# Mutational analysis of a minibinder against a Ktedonobacterales ATP-binding protein

The target was an ATP-binding protein from Ktedonobacterales, or possibly one domain of it.

Target sequence: MFPMKKLLIICGISFAGKSTLARALTERFHYPEVDVDEVKYELYGSAIQDEELRPEDWERTYAETDQRIEHYLQAGKSVVDASRYFTKQERELARRIAMSQNAELVTIFVDTPKAVAQQRLLANRENPARRNVTDADFAAILEAMEPPTADEQPLVLPYGEQIEHWIARNISALS

Starting 79-residue minibinder: SEEEKKLLEKFRAKKKIFSRLLLIRKEFFKDNPEQSKLVDKTAEVMDKAAKTGSPKDIKEFLKLFKEIEKKYREEAKKQ

Folding the sequences together gives this model.
Amino acid sequence: MFPMKKLLIICGISFAGKSTLARALTERFHYPEVDVDEVKYELYGSAIQDEELRPEDWERTYAETDQRIEHYLQAGKSVVDASRYFTKQERELARRIAMSQNAELVTIFVDTPKAVAQQRLLANRENPARRNVTDADFAAILEAMEPPTADEQPLVLPYGEQIEHWIARNISALS
Amino acid sequence: SEEEKKLLEKFRAKKKIFSRLLLIRKEFFKDNPEQSKLVDKTAEVMDKAAKTGSPKDIKEFLKLFKEIEKKYREEAKKQ
Repeated sequence: MFPMKKLLIICGISFAGKSTLARALTERFHYPEVDVDEVKYELYGSAIQDEELRPEDWERTYAETDQRIEHYLQAGKSVVDASRYFTKQERELARRIAMSQNAELVTIFVDTPKAVAQQRLLANRENPARRNVTDADFAAILEAMEPPTADEQPLVLPYGEQIEHWIARNISALS
Repeated sequence: SEEEKKLLEKFRAKKKIFSRLLLIRKEFFKDNPEQSKLVDKTAEVMDKAAKTGSPKDIKEFLKLFKEIEKKYREEAKKQ
């Protein structure tokens, strides 16, 4: 069985560890990564605030991000996106993109407890290692988050499992 | 007006997620002209509410957003 090219989507609440897992996948498998926030800054400048973006600006940002995914898949490359996909509808859109490009959708859920993610948010305010998230944004994502259902066949990274061990036991689905 | 201040704070805090949800609902309803127009109208009312900060405009937005989400739930069940 030759592995199909893959669209790997990583979902979970803010500060769950999605970026850490995405980096591990891109480094291990040499997969390119797309990030909706990087596309946003490329289109509108790095100083742009989310309050300044209109719905049509988000539409353009999402469309450009999707086009980058499609271009990687058309080139025969698997691609990682950990920057979206909080809702089932968003994951269904990713599934349609993967199908249209004859690629496999791999849905990955980073299952980190809310309390742990919140501790990481607070720790990041004291010693920033990444972009801060306001309490309101954290709460909004938490409220909007729809964990994958069984029919989506997610690969679940449980809290406390080392990423390298998890990758090894799921290697056939990831590579 | 403490209630109105809280309404504005909650609206501003959620504006990013509202914007992203409206985007994905527009894609869901792209072949439904009536619902597509409702999504566009709702986005316009959201922009107005953000500019004015008016409780009236925020409440109008929230009413329209609820209508979109209700129709989404109904149609999504049909698969």

The target's site comprised an acidic stretch around Pro55 and Trp58, a patch containing Tyr62, Gln89 and Arg96, and a helix bearing Asp137 and Glu143. Nothing was measured: all structures were predicted, and every change in binding was a computational model's estimate. Each variant was built on, and compared with, the best design so far.

## A43K

A43K, in the binder's second helix, came out behind in the prediction. Ala43 had rested against target Pro55, whereas the lysine variant could not be placed reliably. A long, charged side chain may have fitted poorly where a methyl group had met the proline ring.

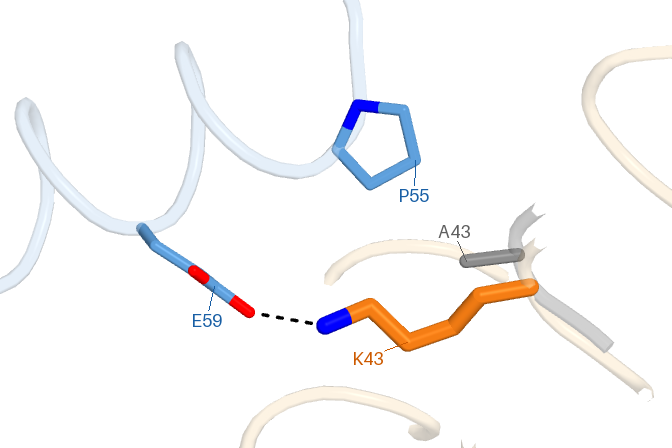
A43K beside target Pro55 and Glu59, with the old side chain in gray, the new in orange and target residues in blue. In every panel, a dashed line is a polar contact in that particular model; some don't hold up in repeat predictions, and the text doesn't count them.

## E27Y

E27Y, in the first helix, outperformed the starting design by a wide margin in silico and was carried forward. Glu27 had touched target Leu93 and formed a salt bridge with Arg96; tyrosine hydrogen-bonded to that arginine instead. Binder Arg12 and Ala13 also gained contacts with target Asp137 while some others disappeared, so the benefit may have come from a broader resettling of the helix.

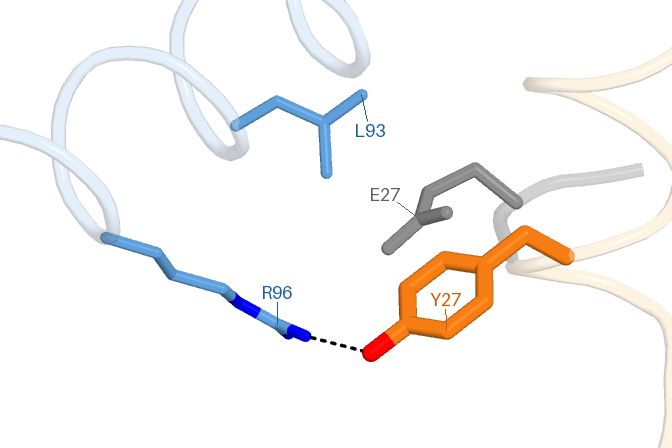
E27Y with target Leu93 and Arg96.

## I24T

I24T was predicted to bind far worse. In the binder's first helix, Ile24 had packed against target Gln89 and Leu93, which threonine only grazed. The shorter, more polar side chain probably covered this patch inadequately.

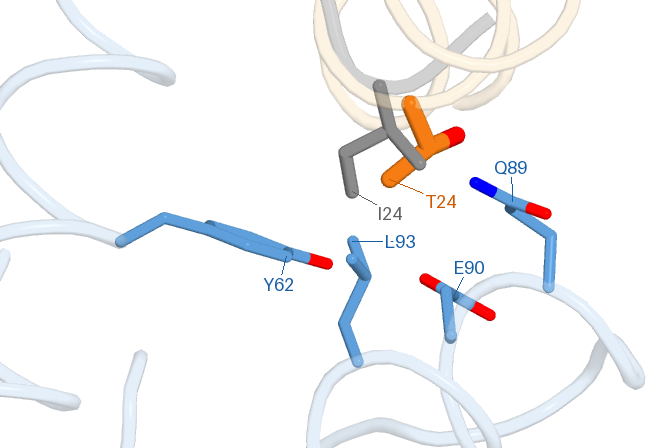
I24T with target Tyr62, Gln89, Glu90 and Leu93.

## K14Y/K16N/S19F

The first-helix combination K14Y/K16N/S19F fell far behind in the prediction. Binder Tyr14 replaced a salt bridge to target Glu143 with packing and a hydrogen bond, and Asn16 gave up both a salt bridge to target Asp50 and contact with Trp58. Binder Phe19 reached target Arg54 as well as Pro55, while binder Lys15 lost its hydrogen bond to the target backbone. The cost could not be assigned to any one mutation.

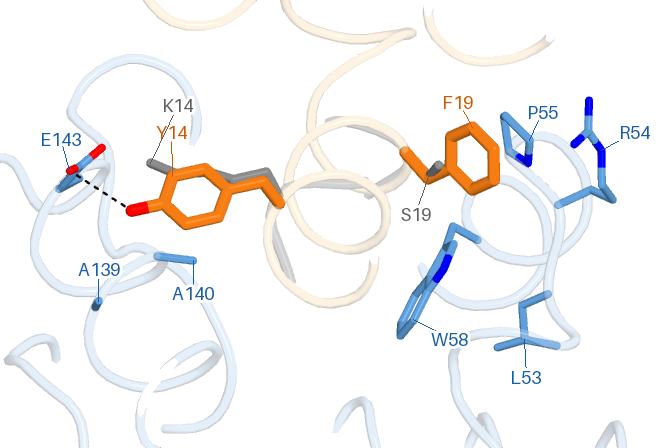
K14Y and S19F with target residues including Arg54, Pro55, Ala140 and Glu143.

## R12K/F28Y/R73E

R12K/F28Y/R73E underperformed severely in silico. Binder Arg12 had formed salt bridges with target Glu51 and Asp137, Phe28 had lain against target Gln89, and Arg73, in the third helix, had hydrogen-bonded to the target backbone at Glu143 and Ala144. Placing glutamate near that acidic region was plausibly unfavorable, but no dependable pose emerged to show the new contacts.

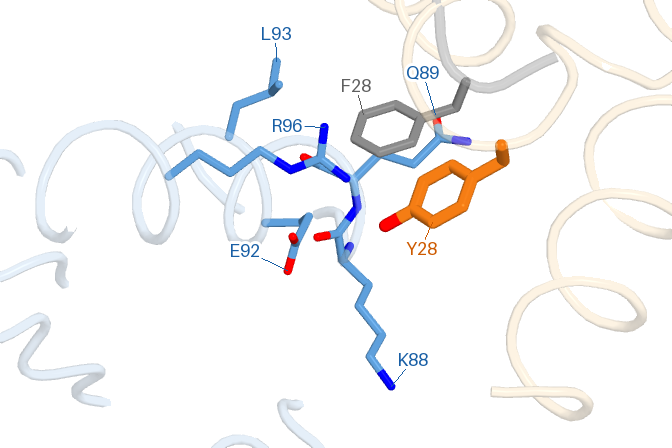
F28Y, laid onto the earlier design's pose, near target Lys88, Gln89 and Leu93.

## K15S

With K15S, predicted binding was much worse. This first-helix lysine had donated a hydrogen bond to the backbone of target Glu51, whereas serine, presumably too short, made no lasting contact. Binder Lys16 also switched its salt bridge from target Asp50 to Glu51, and binder Arg12 released target Thr134 and Asp137.

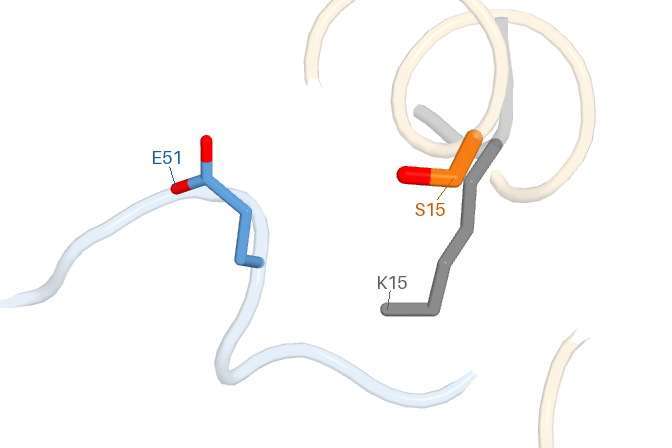
K15S with target Glu51.

## S19F

S19F alone came out far behind in the prediction. Phenylalanine kept the serine's contact with target Pro55 and added Trp58, but binder Lys15 and Arg73 lost hydrogen bonds to the target backbone at Glu51 and Ala144, respectively. In this design, accommodating the ring may have disturbed polar contacts worth more than the added packing.

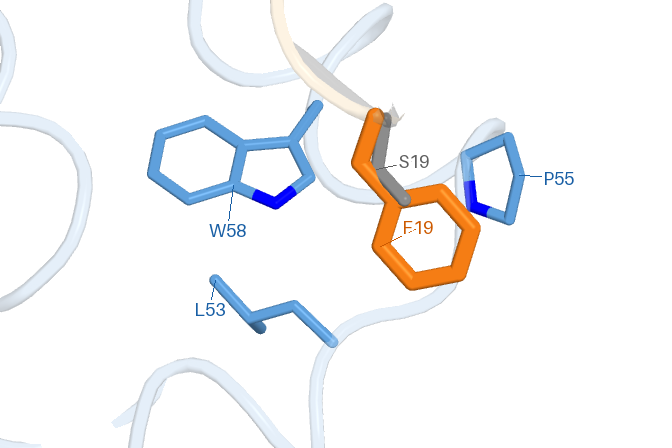
S19F with target Leu53, Pro55 and Trp58.

## R20L

R20L was predicted to bind far worse. From the first helix, Arg20 had lain against target Trp58 and hydrogen-bonded to Tyr62; with leucine, the binder's placement became uncertain. Arginine's long chain and polar tip seemed suited to serving both aromatic residues at once, a combination that leucine lacked.

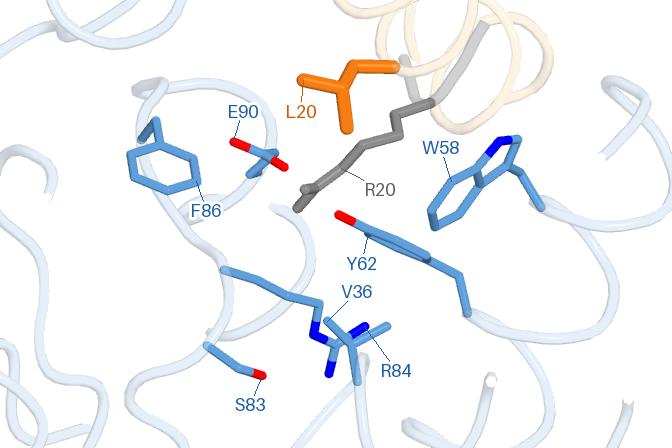
R20L with target residues including Trp58, Tyr62 and Phe86.

## K14A

K14A also underperformed heavily in silico. It removed the amine that had paired with target Glu143, and the variant had no reliable pose. Position 14 apparently needed a side chain able to reach that glutamate.

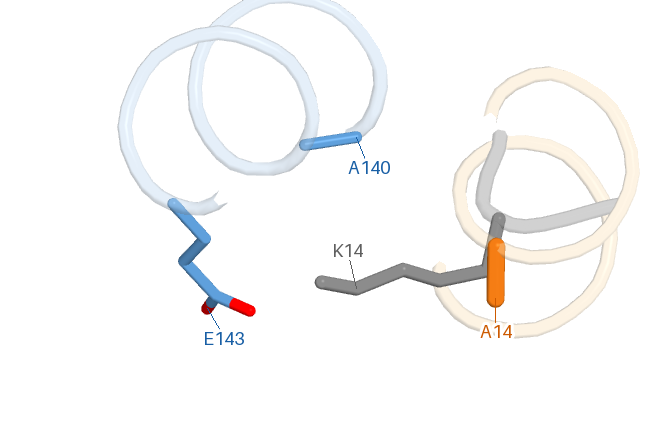
K14A, laid onto the earlier design's pose, with target Ala140 and Glu143.

## K14H/R20W/F28Y

The prediction put K14H/R20W/F28Y far behind. Binder His14 hydrogen-bonded to target Glu143 in place of the salt bridge, and Tyr28 stayed against target Gln89. Binder Trp20 packed among target Trp58, Phe86 and Ile141 but lacked the hydrogen bond to Tyr62. Aromatic packing may have been a poor substitute for the polar interactions, although the three effects were not separable.

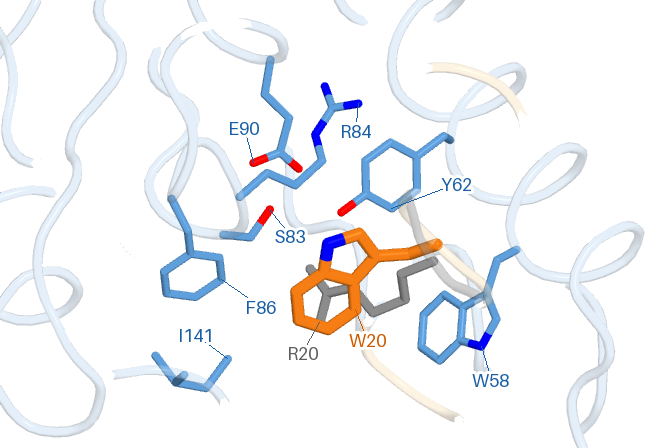
R20W with target residues including Trp58, Tyr62, Phe86 and Ile141.

## S19F/R25F/Y27E

S19F/R25F/Y27E gave much worse predicted binding. Along the first helix, Phe19 met target Pro55 and Trp58, Phe25 only brushed target Gln89 where arginine had hydrogen-bonded, and Glu27 found no steady partner. The binder shifted, losing Arg12 contacts and bringing its Arg20 near the like charge of target Arg84. S19F had already been costly in this background, leaving the share of the other mutations unclear.

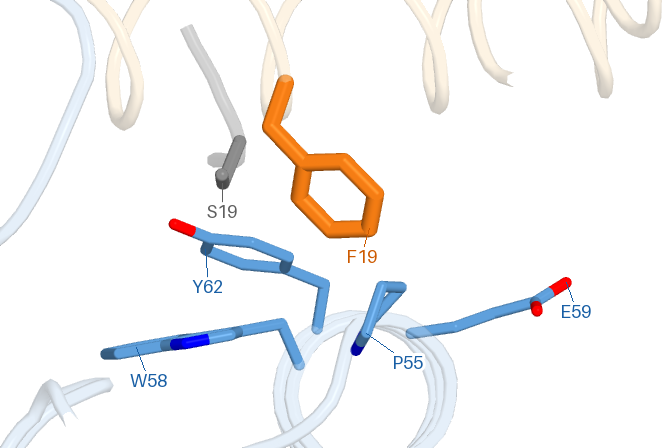
S19F with target Pro55, Trp58, Glu59 and Tyr62.

## R20Q/L21F/F28L

R20Q/L21F/F28L trailed far behind in the prediction. It replaced binder Arg20 along with Leu21, which had touched target Thr87 and Glu90, and Phe28, which had covered target Gln89. The new complex could not be modelled with confidence. Loss of the arginine was a plausible contributor, given R20L.

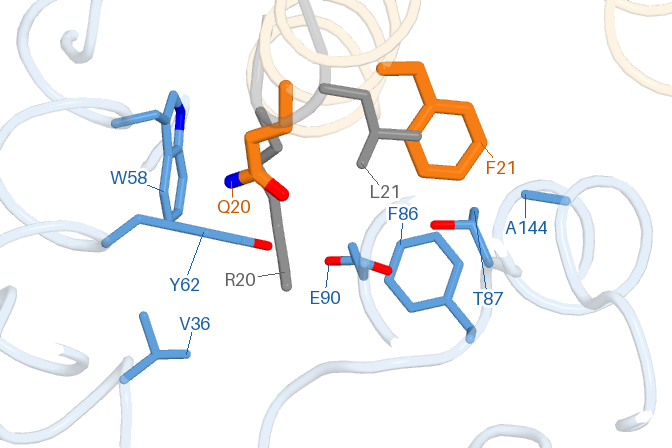
R20Q and L21F, laid onto the earlier design's pose, near target Trp58, Tyr62, Thr87 and Glu90.

## L22Y/L23Y/Y27E

L22Y/L23Y/Y27E came out ahead in the prediction and became the best design so far. In the first helix, Tyr22 retained the leucine's contact with target Pro55, while Tyr23 spread across target Pro55, Glu56 and Glu59, where leucine had touched only Glu59. The restored binder Glu27 scarcely reached target Arg96. Tyrosine's broad ring and polar hydroxyl probably suited a proline flanked by acidic residues, though neither new tyrosine was tested alone.

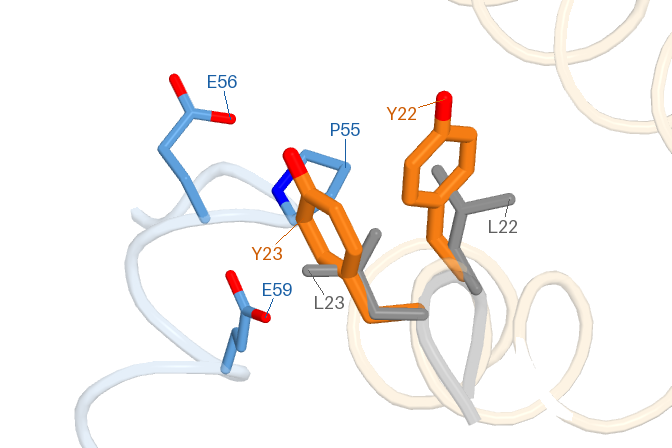
L22Y and L23Y with target Pro55, Glu56 and Glu59.

## K14Y

K14Y left predicted binding about the same and was not retained. Tyrosine exchanged the salt bridge with target Glu143 for a hydrogen bond and packing against Ala140 and Glu143. Unlike alanine, it still engaged the glutamate, which may have compensated for the lost charge.

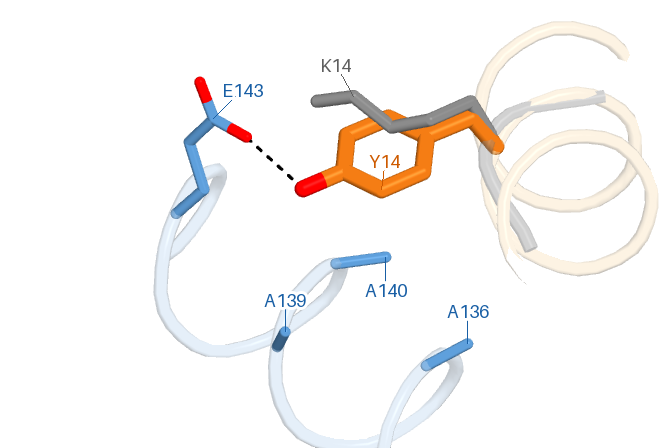
K14Y with target Ala136, Ala139, Ala140 and Glu143.

## K14Y/K16N/S19F with Tyr22 and Tyr23

Applied to the updated design, K14Y/K16N/S19F came out roughly level in silico and was not kept. The three new side chains made the same contacts as before. This time, however, binder Lys16 had no salt bridge to lose, Lys15 kept its hydrogen bond, and Arg20 gained contacts with target Tyr62 and Ser83. These differences may explain why a previously damaging combination was tolerated.

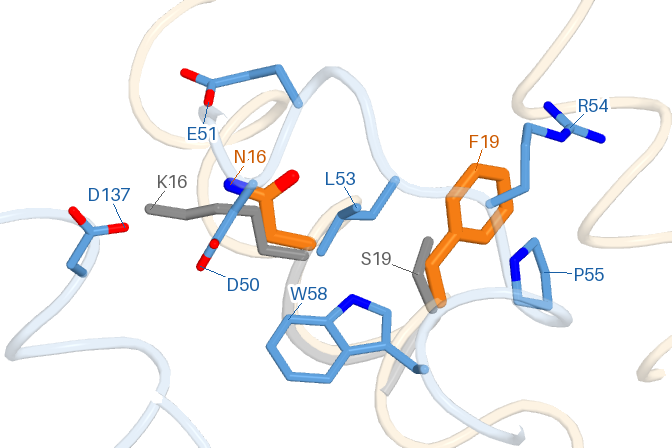
S19F and K16N with target residues including Asp50, Arg54 and Pro55.

## A13S/R20Y/R73K

A13S/R20Y/R73K was predicted to bind far worse. Binder Ala13 had sat against target Ala136 and Asp137, and both arginines had supplied hydrogen bonds. No trustworthy pose was obtained, but the result matched that of every other variant lacking Arg20.

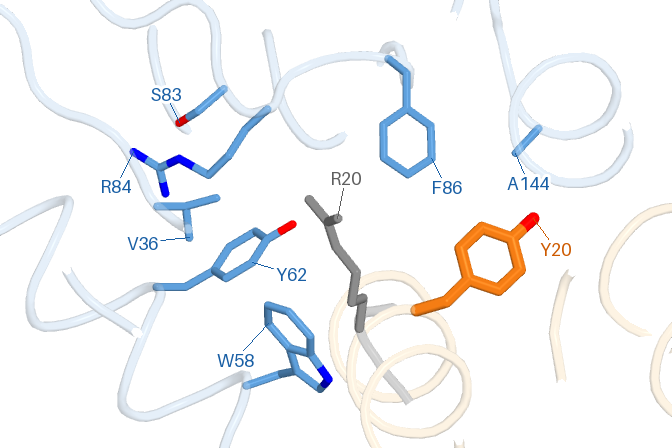
R20Y, laid onto the earlier design's pose, near target Trp58, Tyr62 and Phe86.

## K16H/S19W/R73H

K16H/S19W/R73H underperformed by a large margin in silico. Binder His16 touched target Asp50 and Trp58, and Trp19 met target Arg54 and Pro55. Binder His73 lay against target Glu146 without the arginine's backbone hydrogen bonds, while binder Lys15 and Met46 lost their contacts. The forfeited hydrogen bonds offered a possible explanation, without implicating a single mutation.

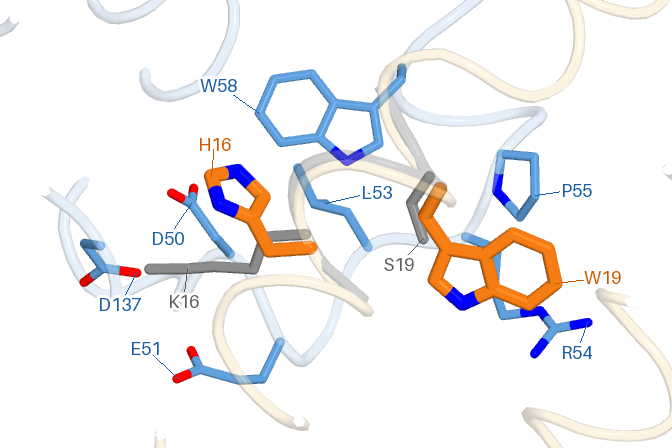
S19W and K16H with target residues including Asp50, Arg54, Pro55 and Trp58.

## The final design and the target's preferences

The best design overall came from L22Y/L23Y/Y27E. Because position 27 had reverted, it differed from the start only by L22Y/L23Y, yet it was predicted to bind far better, with a confidently modelled interface.

Final sequence: SEEEKKLLEKFRAKKKIFSRLYYIRKEFFKDNPEQSKLVDKTAEVMDKAAKTGSPKDIKEFLKLFKEIEKKYREEAKKQ

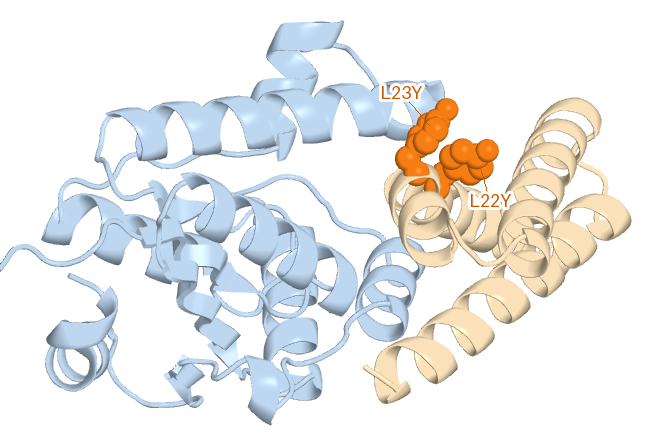
The final complex, with the target in pale blue, the binder in pale orange and side chains differing from the start as orange spheres.

The predictions favored an interface carried by the binder's first helix, with tyrosines at 22 and 23 covering target Pro55 and its acidic neighbors. They also favored arginine at 20 against target Trp58 and Tyr62, isoleucine at 24 against target Gln89 and Leu93, and lysine at 15 reaching the backbone of target Glu51. Position 14 accepted lysine or tyrosine as a partner for target Glu143. Tyrosine at 27 helped the starting design but was absent from the best one. From the other helices, binder Met46, Asp47, Tyr72 and Arg73 supplied supporting contacts.

The predictions argued against replacing binder Arg20, shortening the side chains at 14, 15 or 24, or placing lysine at 43. A small residue was the safer choice at 19, where an aromatic ring was at best tolerated and otherwise accompanied large losses in predicted binding.